User: What is the target?

Advisor: It is a DUF469 family protein from an Acidobacteriota bacterium, possibly a single domain of it.

User: And the site?

Advisor: It spans strands carrying Asp27, Val58 through Gly62, Gln69 and Phe71, and loops carrying Glu23, Arg76, Trp111 and Trp116.

User: Here is the target sequence: MGMVKSKLKRRLRKKFHLGEFQEFGFDVSVNFKKGNGEIQFDKFWNAFIGEIEKNGLVCGGGGDYNGWQVFVTSERKFASPTSSDKERIRIWLESCFEVENCKVGEFLDAWNDPKWNY

The starting binder is this nanobody: QVQLQESGGGLVQAGGSLRLSCAASGNTFRISRMGWYRQAPGKEREFVAGIILRHTRYADSVKGRFTISRDNAKNTVYLQMNSLKPEDTAVYYCAAVLFFKQPAYWGQGTQVTVSS

Predicted complex (target, then binder):
Amino acid sequence: MGMVKSKLKRRLRKKFHLGEFQEFGFDVSVNFKKGNGEIQFDKFWNAFIGEIEKNGLVCGGGGDYNGWQVFVTSERKFASPTSSDKERIRIWLESCFEVENCKVGEFLDAWNDPKWNY
Amino acid sequence: QVQLQESGGGLVQAGGSLRLSCAASGNTFRISRMGWYRQAPGKEREFVAGIILRHTRYADSVKGRFTISRDNAKNTVYLQMNSLKPEDTAVYYCAAVLFFKQPAYWGQGTQVTVSS
Repeated sequence: MGMVKSKLKRRLRKKFHLGEFQEFGFDVSVNFKKGNGEIQFDKFWNAFIGEIEKNGLVCGGGGDYNGWQVFVTSERKFASPTSSDKERIRIWLESCFEVENCKVGEFLDAWNDPKWNY
Repeated sequence: QVQLQESGGGLVQAGGSLRLSCAASGNTFRISRMGWYRQAPGKEREFVAGIILRHTRYADSVKGRFTISRDNAKNTVYLQMNSLKPEDTAVYYCAAVLFFKQPAYWGQGTQVTVSS
């Protein structure tokens, strides 16, 4: 829970994505080992997307052959990834030989987190 | 390499509307979020609006008047600006950013001028 605006009417909570209508996500940063080519990069990306989508998650992100940063959240409105989803993704990334290291961030509110606007 | 090109700026009367577009090219499928910033003469550049996946954020000064949207098929982000005020006069920049980081890629800017 933890809603500052929990006394608002349900309509406003839904409109502003507060309380039971919050949507959380988490950032994932990946650094790749040197020597990966374009074909290996594309294969890894497709595998990662497959792993994300297994449990109704989506991601958007950017990067190059040296590394990525992606944001992972639920594909469903008013839903959020679980701690098990986050752990599964972290373990999956740590098992990939292409990955030098990865960082899986804390959950953040995808609509309202104050660190969002930069 | 990502390249961003803004369009849609111009001169408009207070209370009017404009729609800005930002076309992205290059390695765009991996951009975490896109946004709009603006810079008025003699002022620092400030955040206006941002979008990642379906999620949007707005500066307090534009909430309820401006709407950001995205057309992934066209690799284009839009800023619909309604109820324009002279204070909205600025060069508007499109930006592509990594989440939780400063914007990494900038467009060249498009001028918006709102007359009284």

How are changes judged?

Advisor: The structures, and every verdict on whether binding rises, falls or holds, come from computation rather than measurement. Each round is compared with the current lead, the best design so far. Numbering runs sequentially along each chain, not by an antibody scheme.

User: What does Leu98Ser in the binder's CDR3 do?

Advisor: Binding is predicted to stay about the same, so the starting design remains the lead. Leucine packs against target Gly62, which the smaller serine only grazes. Binder Arg30 loses its backbone hydrogen bond to Gly62 while Phe99 gains contact with target Gln69, perhaps compensating.

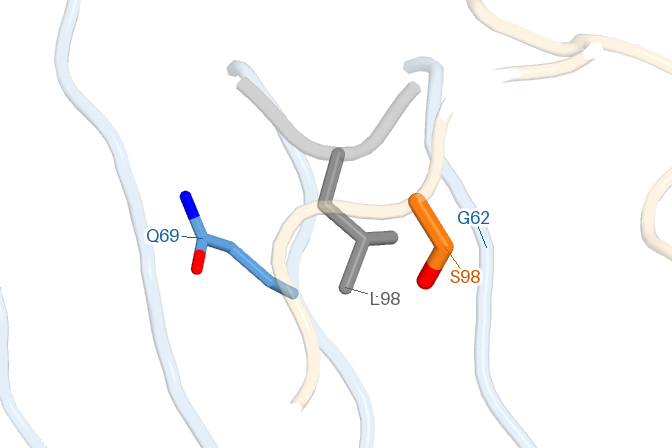
Leu98Ser near target Gly62 and Gln69, with the old side chain gray, the new one orange and target residues blue. Throughout, dashed lines are the polar contacts of just the one model drawn; a bond that most other predictions lack is treated as absent in the text.

User: What about Ser32Ala in CDR1, Leu53Ile in CDR2 and Lys101Glu in CDR3?

Advisor: This design is predicted to bind more tightly and becomes the current lead. Ile53 covers target Val58, Cys59 and Gly60 just as leucine does, and positions 32 and 101 have little contact before or after. These contacts don't explain the gain or single out a replacement.

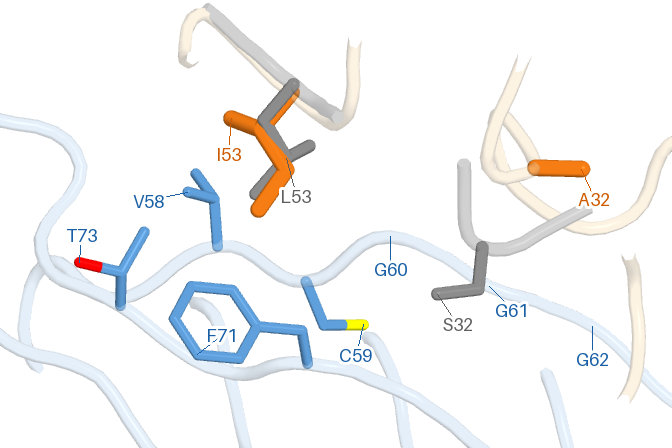
Leu53Ile and Ser32Ala beside target Val58 through Gly62.

User: And Phe29Tyr in CDR1, with Ile53Arg and Phe100Trp?

Advisor: The prediction is much weaker binding, with a shifted pose. Tyr29 reaches target Phe41, Arg53 hydrogen-bonds to the Cys59 backbone but leaves Gly60, and Trp100 adds contacts with Asp27, Phe71 and Lys115. Extra contacts need not help: a long, charged arginine may suit the nonpolar patch poorly, though its effect isn't isolated.

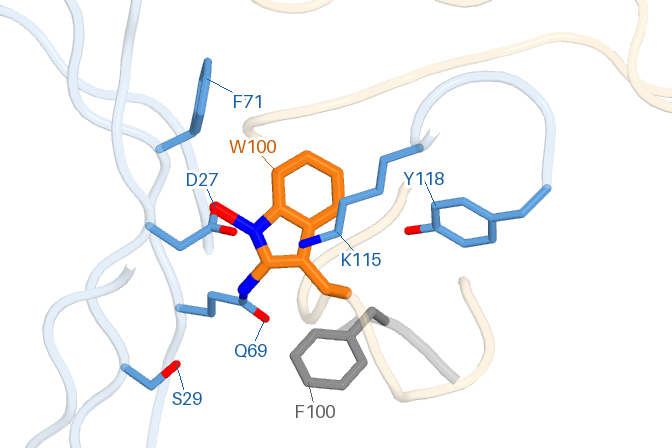
Phe100Trp among target Asp27, Gln69, Phe71 and Lys115.

User: How do Arg54Ala and Arg57Thr in CDR2 fare with Phe99Ile?

Advisor: They are predicted to bind far more weakly, and no reliable pose emerges. In the lead, Arg54 forms a salt bridge with target Glu23 and hydrogen bonds to the Ser74 and Arg76 backbone, which alanine's side chain cannot do. Arg57 bonds to the Trp111 and Asp113 backbone, and Phe99 lies against Trp68 and Gln69, so several interactions are disturbed together.

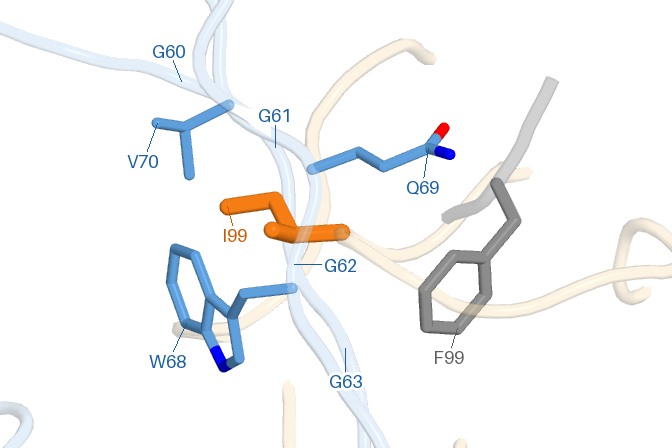
Phe99Ile near target Trp68 and Gln69, with the variant laid onto the earlier design's pose.

User: Suppose we combine Phe29Tyr, Ile52Phe, Ile53Thr and Phe99Leu?

Advisor: Predicted binding weakens sharply and the pose moves. Phe52 trades target Trp116 for Phe71, Thr53 loses Gly60, Leu99 slides toward Val70 and Phe71, and Tyr29 finds no steady partner. Binder Arg57 and Phe100 each lose a hydrogen bond, suggesting that the reshaped hydrophobic surface seats less well.

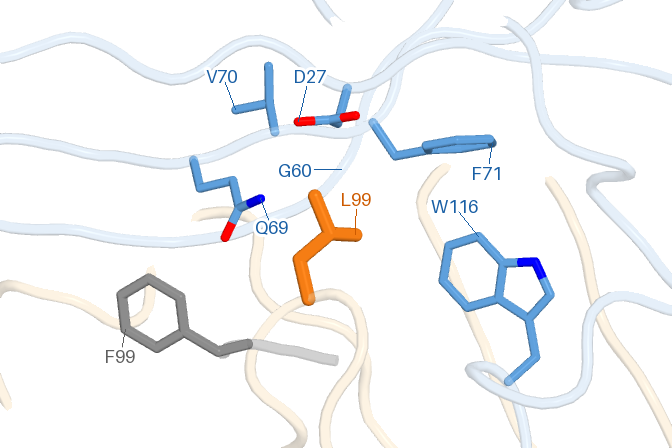
Phe99Leu near target Gln69, Val70, Phe71 and Trp116, with the old binder laid onto the new pose.

User: What happens with Ile52Leu alone, in CDR2?

Advisor: It is predicted to bind more tightly and takes over as the current lead. Leucine keeps isoleucine's contacts with target Gly60 and Trp116 and adds Phe71. The two are equal in size, but leucine branches farther from the backbone, which probably fits better between these aromatic rings.

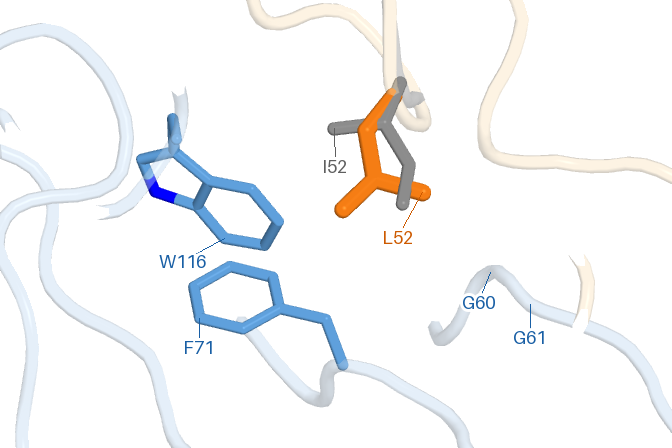
Ile52Leu beside target Gly60, Phe71 and Trp116.

User: What of Arg33Lys in CDR1, with His55Val, Arg57Tyr and Phe100Tyr?

Advisor: Much weaker binding is predicted, without a dependable pose. The lead pairs Arg33 with target Asp27, hydrogen-bonds His55 to Glu23, and sets Arg57 against Trp111 and Phe100 against Gln69. Valine cannot make histidine's bond, but the blame can't be assigned to one replacement.

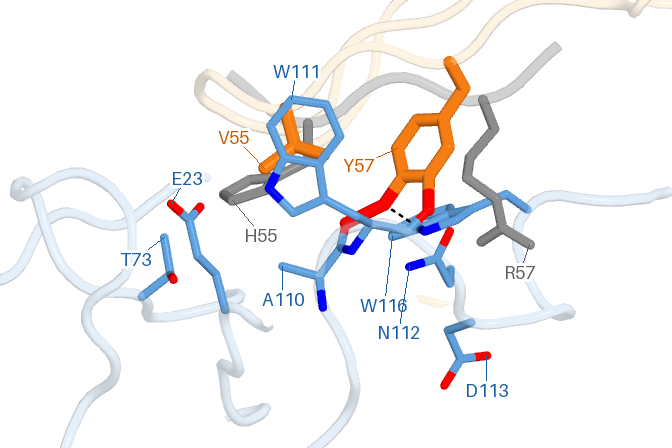
Arg57Tyr and His55Val near target Glu23, Trp111 and Trp116.

User: And Ile31Ala, Leu52Gln, Ile53Met and Arg57Thr together?

Advisor: This variant is predicted to bind far more weakly, and its placement is uncertain. Ile31 only brushes the target in the lead. Plausibly, polar Gln52 suits target Phe71 and Trp116 poorly, flexible Met53 fits differently over Val58, or short Thr57 cannot reach arginine's backbone partners.

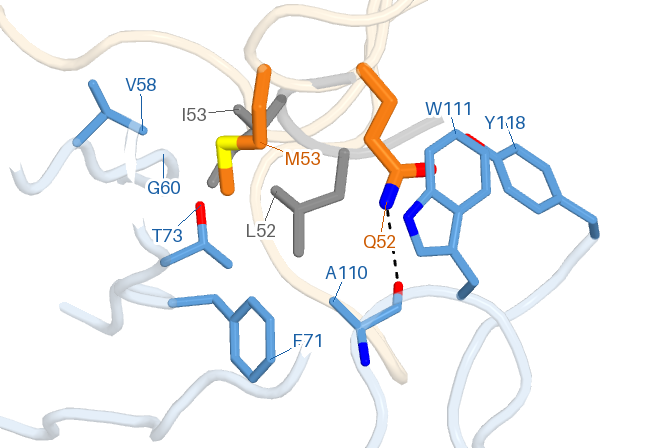
Ile53Met and Leu52Gln near target Val58, Gly60 and Phe71.

User: What does Thr28Asn in CDR1 change?

Advisor: Predicted binding is essentially unchanged, and the lead stays. Threonine skims target Phe41 and Asp42, while asparagine skims Phe41, Gly61 and Gly63. This edge position seems to accept either small polar residue.

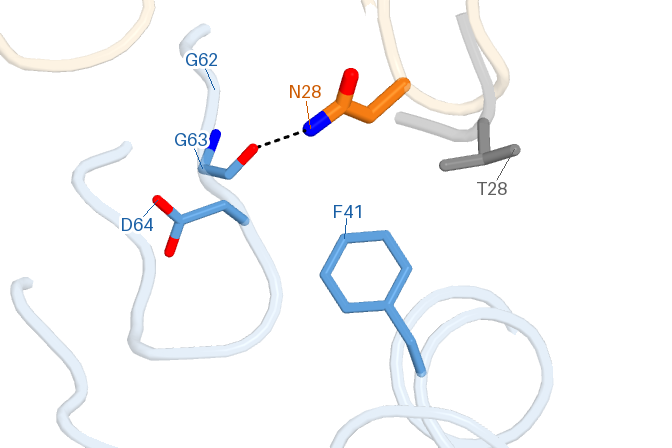
Thr28Asn near target Phe41 and Gly63, with the old binder laid onto the new pose.

User: How about His55Gln in CDR2?

Advisor: It is predicted to bind more weakly. Glutamine keeps the hydrogen bond to target Glu23 and the contacts with Ala110 and Trp111, although binder Leu52 loses Gly60 and Phe99 loses Gly67. A flat, rigid ring may fill this spot better than a flexible amide.

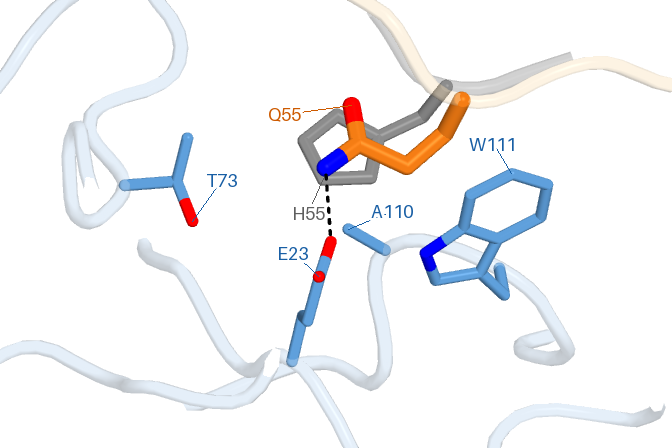
His55Gln among target Glu23, Thr73, Ala110 and Trp111.

User: What comes of Arg30Ser, Ala32Val, Leu52Ile and Gln102Thr?

Advisor: Weaker binding is predicted. Returning to Ile52 gives up target Phe71, consistent with the earlier single replacement. The other positions have little or no contact either way, though binder framework residue Tyr37 also loses its hydrogen bond to the target's Tyr118 backbone.

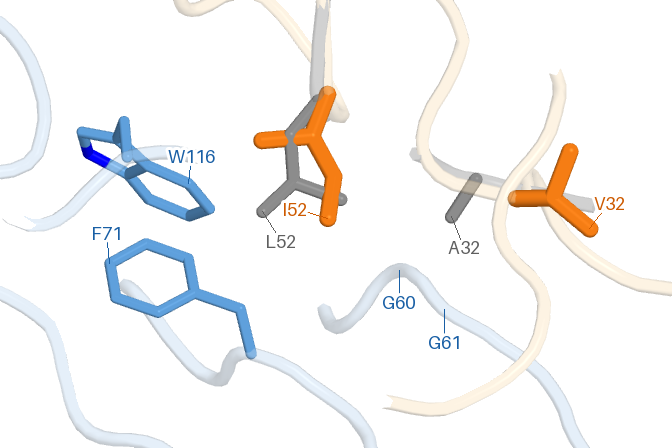
Leu52Ile and Ala32Val near target Gly60, Gly61, Phe71 and Trp116.

User: And Phe29Asp, Ala32Val, Arg57Tyr and Phe99Trp?

Advisor: The design is predicted to bind more weakly, in an altered pose. Asp29 loses phenylalanine's packing against target Gly63 and Asp64, perhaps repelled by the latter. Val32 presses closer to Gly61, Trp99 leaves Asp64, and Tyr57 bonds to the Ala110 backbone instead of Trp111 and Asp113. Binder Arg33's salt bridge to Asp27 also breaks.

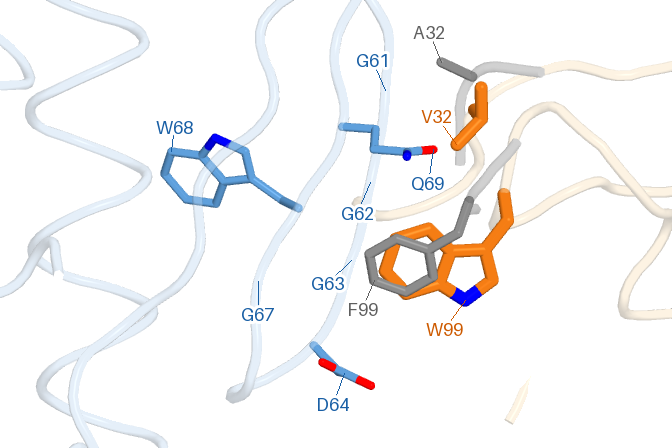
Phe99Trp and Ala32Val near target Gly61, Asp64, Trp68 and Gln69.

User: What does His55Tyr do?

Advisor: Binding is predicted to hold about level, so the lead keeps histidine. Tyrosine retains the bond to target Glu23, adds one to Thr73, and reaches Phe71 and Trp116, while binder Tyr37 stops packing against Tyr118. A hydrogen-bonding ring appears to suit this position, with no net gain from extra size.

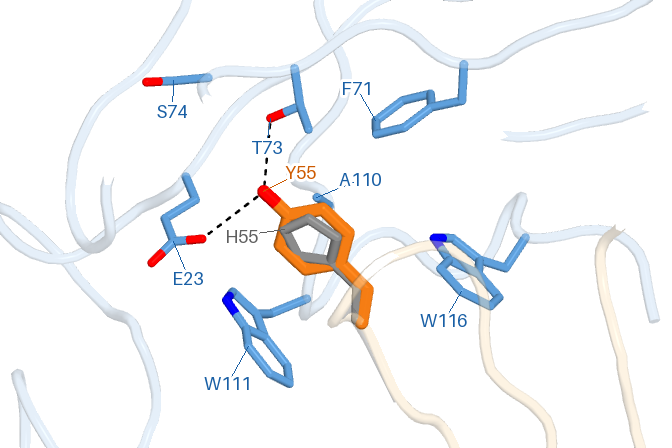
His55Tyr among target Glu23, Phe71, Thr73 and Trp111.

User: How does Arg54His fare with Gln102Asp and Pro103Phe in CDR3?

Advisor: It is predicted to bind much more weakly. Shorter and mostly neutral, histidine loses the salt bridge to target Glu23 and the backbone bonds to Ser74 and Arg76. Positions 102 and 103 have no steady contact before or after, making position 54 the likeliest cause.

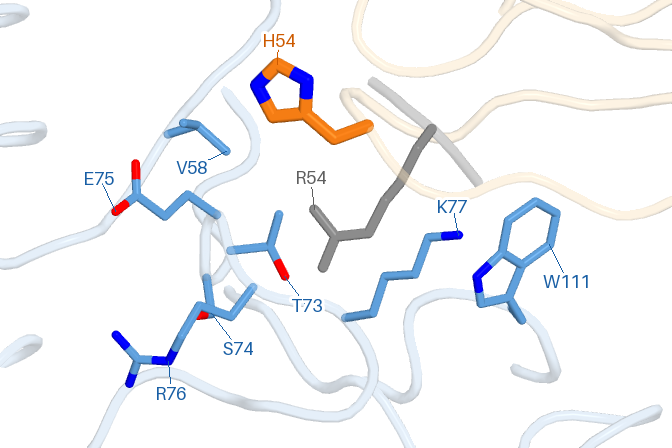
Arg54His beside target Ser74, Glu75 and Arg76.

User: What about Arg33Val by itself?

Advisor: The prediction is weaker binding. Arginine pairs with target Asp27 and lies against Trp116 and Tyr118, whereas valine only grazes Tyr118. Binder Phe99 also loses much of its packing. Both charge and reach probably matter here.

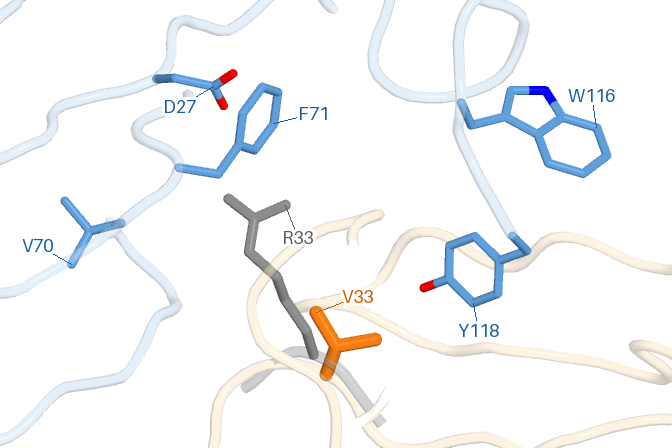
Arg33Val near target Asp27, Trp116 and Tyr118.

User: And Arg54Phe alone?

Advisor: Predicted binding drops steeply, and the pose shifts. Phenylalanine rests against target Glu75 but cannot replace the Glu23 salt bridge or the backbone hydrogen bonds. Binder Arg33 also parts from Asp27. This replacement isolates position 54, suggesting that arginine anchors the wider interface.

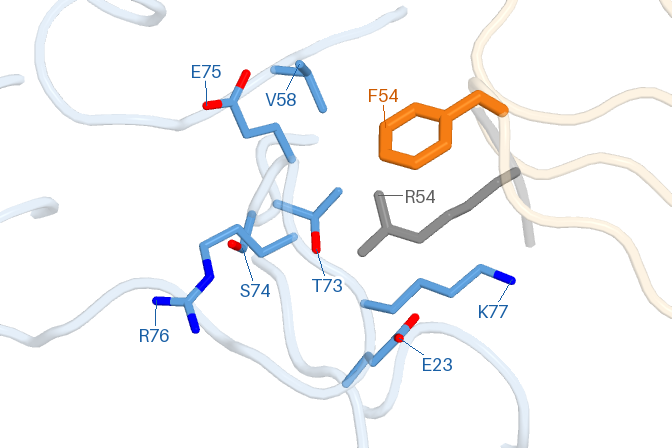
Arg54Phe near target Glu23, Ser74, Glu75 and Arg76.

User: What does Phe29Leu do?

Advisor: It is predicted to bind more weakly. Phenylalanine packs against target Gly63 and Asp64, while leucine only brushes Trp45 and Gly61, and the bridge from binder Arg33 to Asp27 disappears. The broad ring may help hold CDR1 in position.

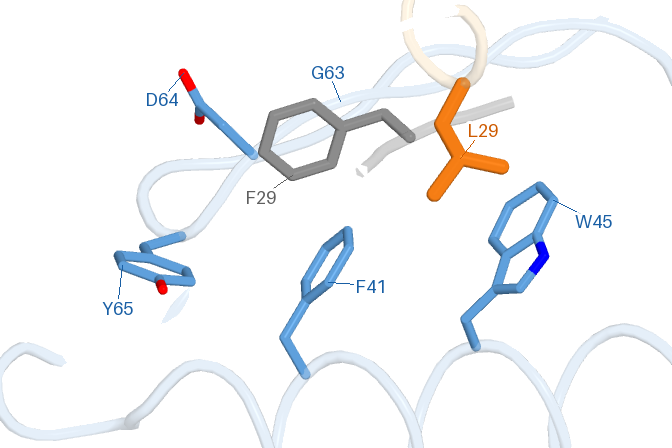
Phe29Leu near target Trp45, Gly63 and Asp64.

User: What about Arg30Ser, Arg57Lys, Phe99Ile and Pro103Phe?

Advisor: This combination is predicted to bind more tightly and becomes the current lead. In a shifted pose, Ser30 gains a backbone hydrogen bond with target Gly62, Lys57 bonds to the Asn112 backbone instead of Trp111 and Asp113, Ile99 moves to Asp27 and Lys115, and Phe103 grazes Tyr118. Binder Tyr37 and Phe47 engage Trp116. None earns the credit alone; Ser30, Ile99 and Phe103 each also appear in variants with weaker predicted binding.

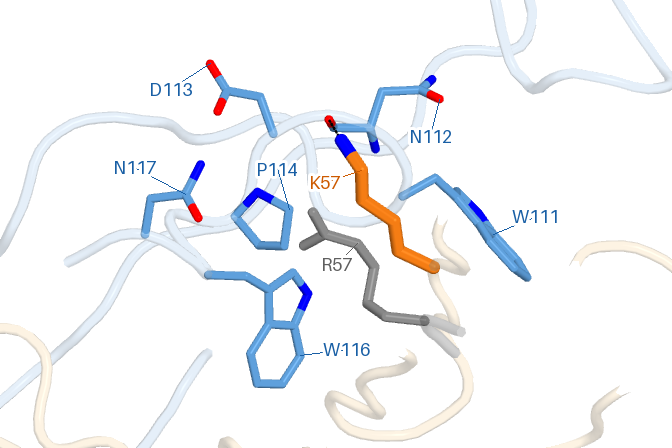
Arg57Lys beside target Trp111, Asn112, Asp113 and Trp116.

User: Which design is best overall?

Advisor: That one. It carries Arg30Ser, Ser32Ala, Ile52Leu, Leu53Ile, Arg57Lys, Phe99Ile, Lys101Glu and Pro103Phe, and is predicted to bind far more tightly than the start, with a confidently modelled interface.

Its sequence is: QVQLQESGGGLVQAGGSLRLSCAASGNTFSIARMGWYRQAPGKEREFVAGILIRHTKYADSVKGRFTISRDNAKNTVYLQMNSLKPEDTAVYYCAAVLIFEQFAYWGQGTQVTVSS

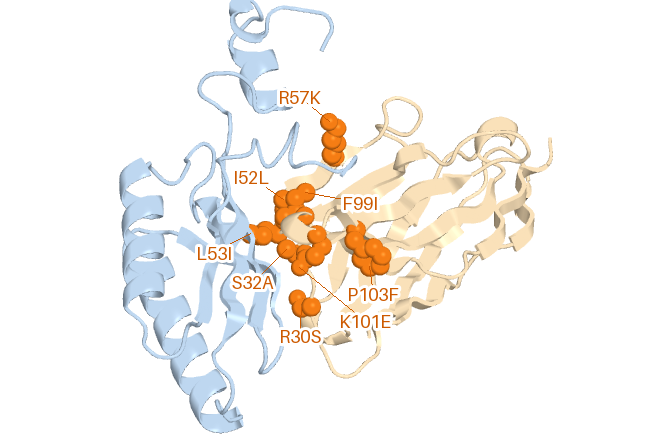
The final complex, with the target pale blue, the binder pale orange and side chains that differ from the start as orange spheres.

User: So what does this target want from a binder?

Advisor: The predictions favor arginines facing the site's acidic residues: above all binder Arg54 for target Glu23 and the Ser74 backbone, and also Arg33 for Asp27. They favor aliphatic residues over the strands, with Leu52 against target Phe71 and Ile53 over Cys59 and Gly60. Binder position 55 suits a hydrogen-bonding ring, histidine or tyrosine, between target Glu23 and Trp111. Position 57 appears to suit a long, positive side chain near Trp116, and position 29 a phenylalanine against Gly63.

They argue against replacing the arginine at 54, shortening 33 to valine, or using glutamine at 55 or leucine at 29. Polar or charged residues at 52 and 53 also look unfavorable, though they appear only in combinations. More contacts alone do not ensure tighter predicted binding.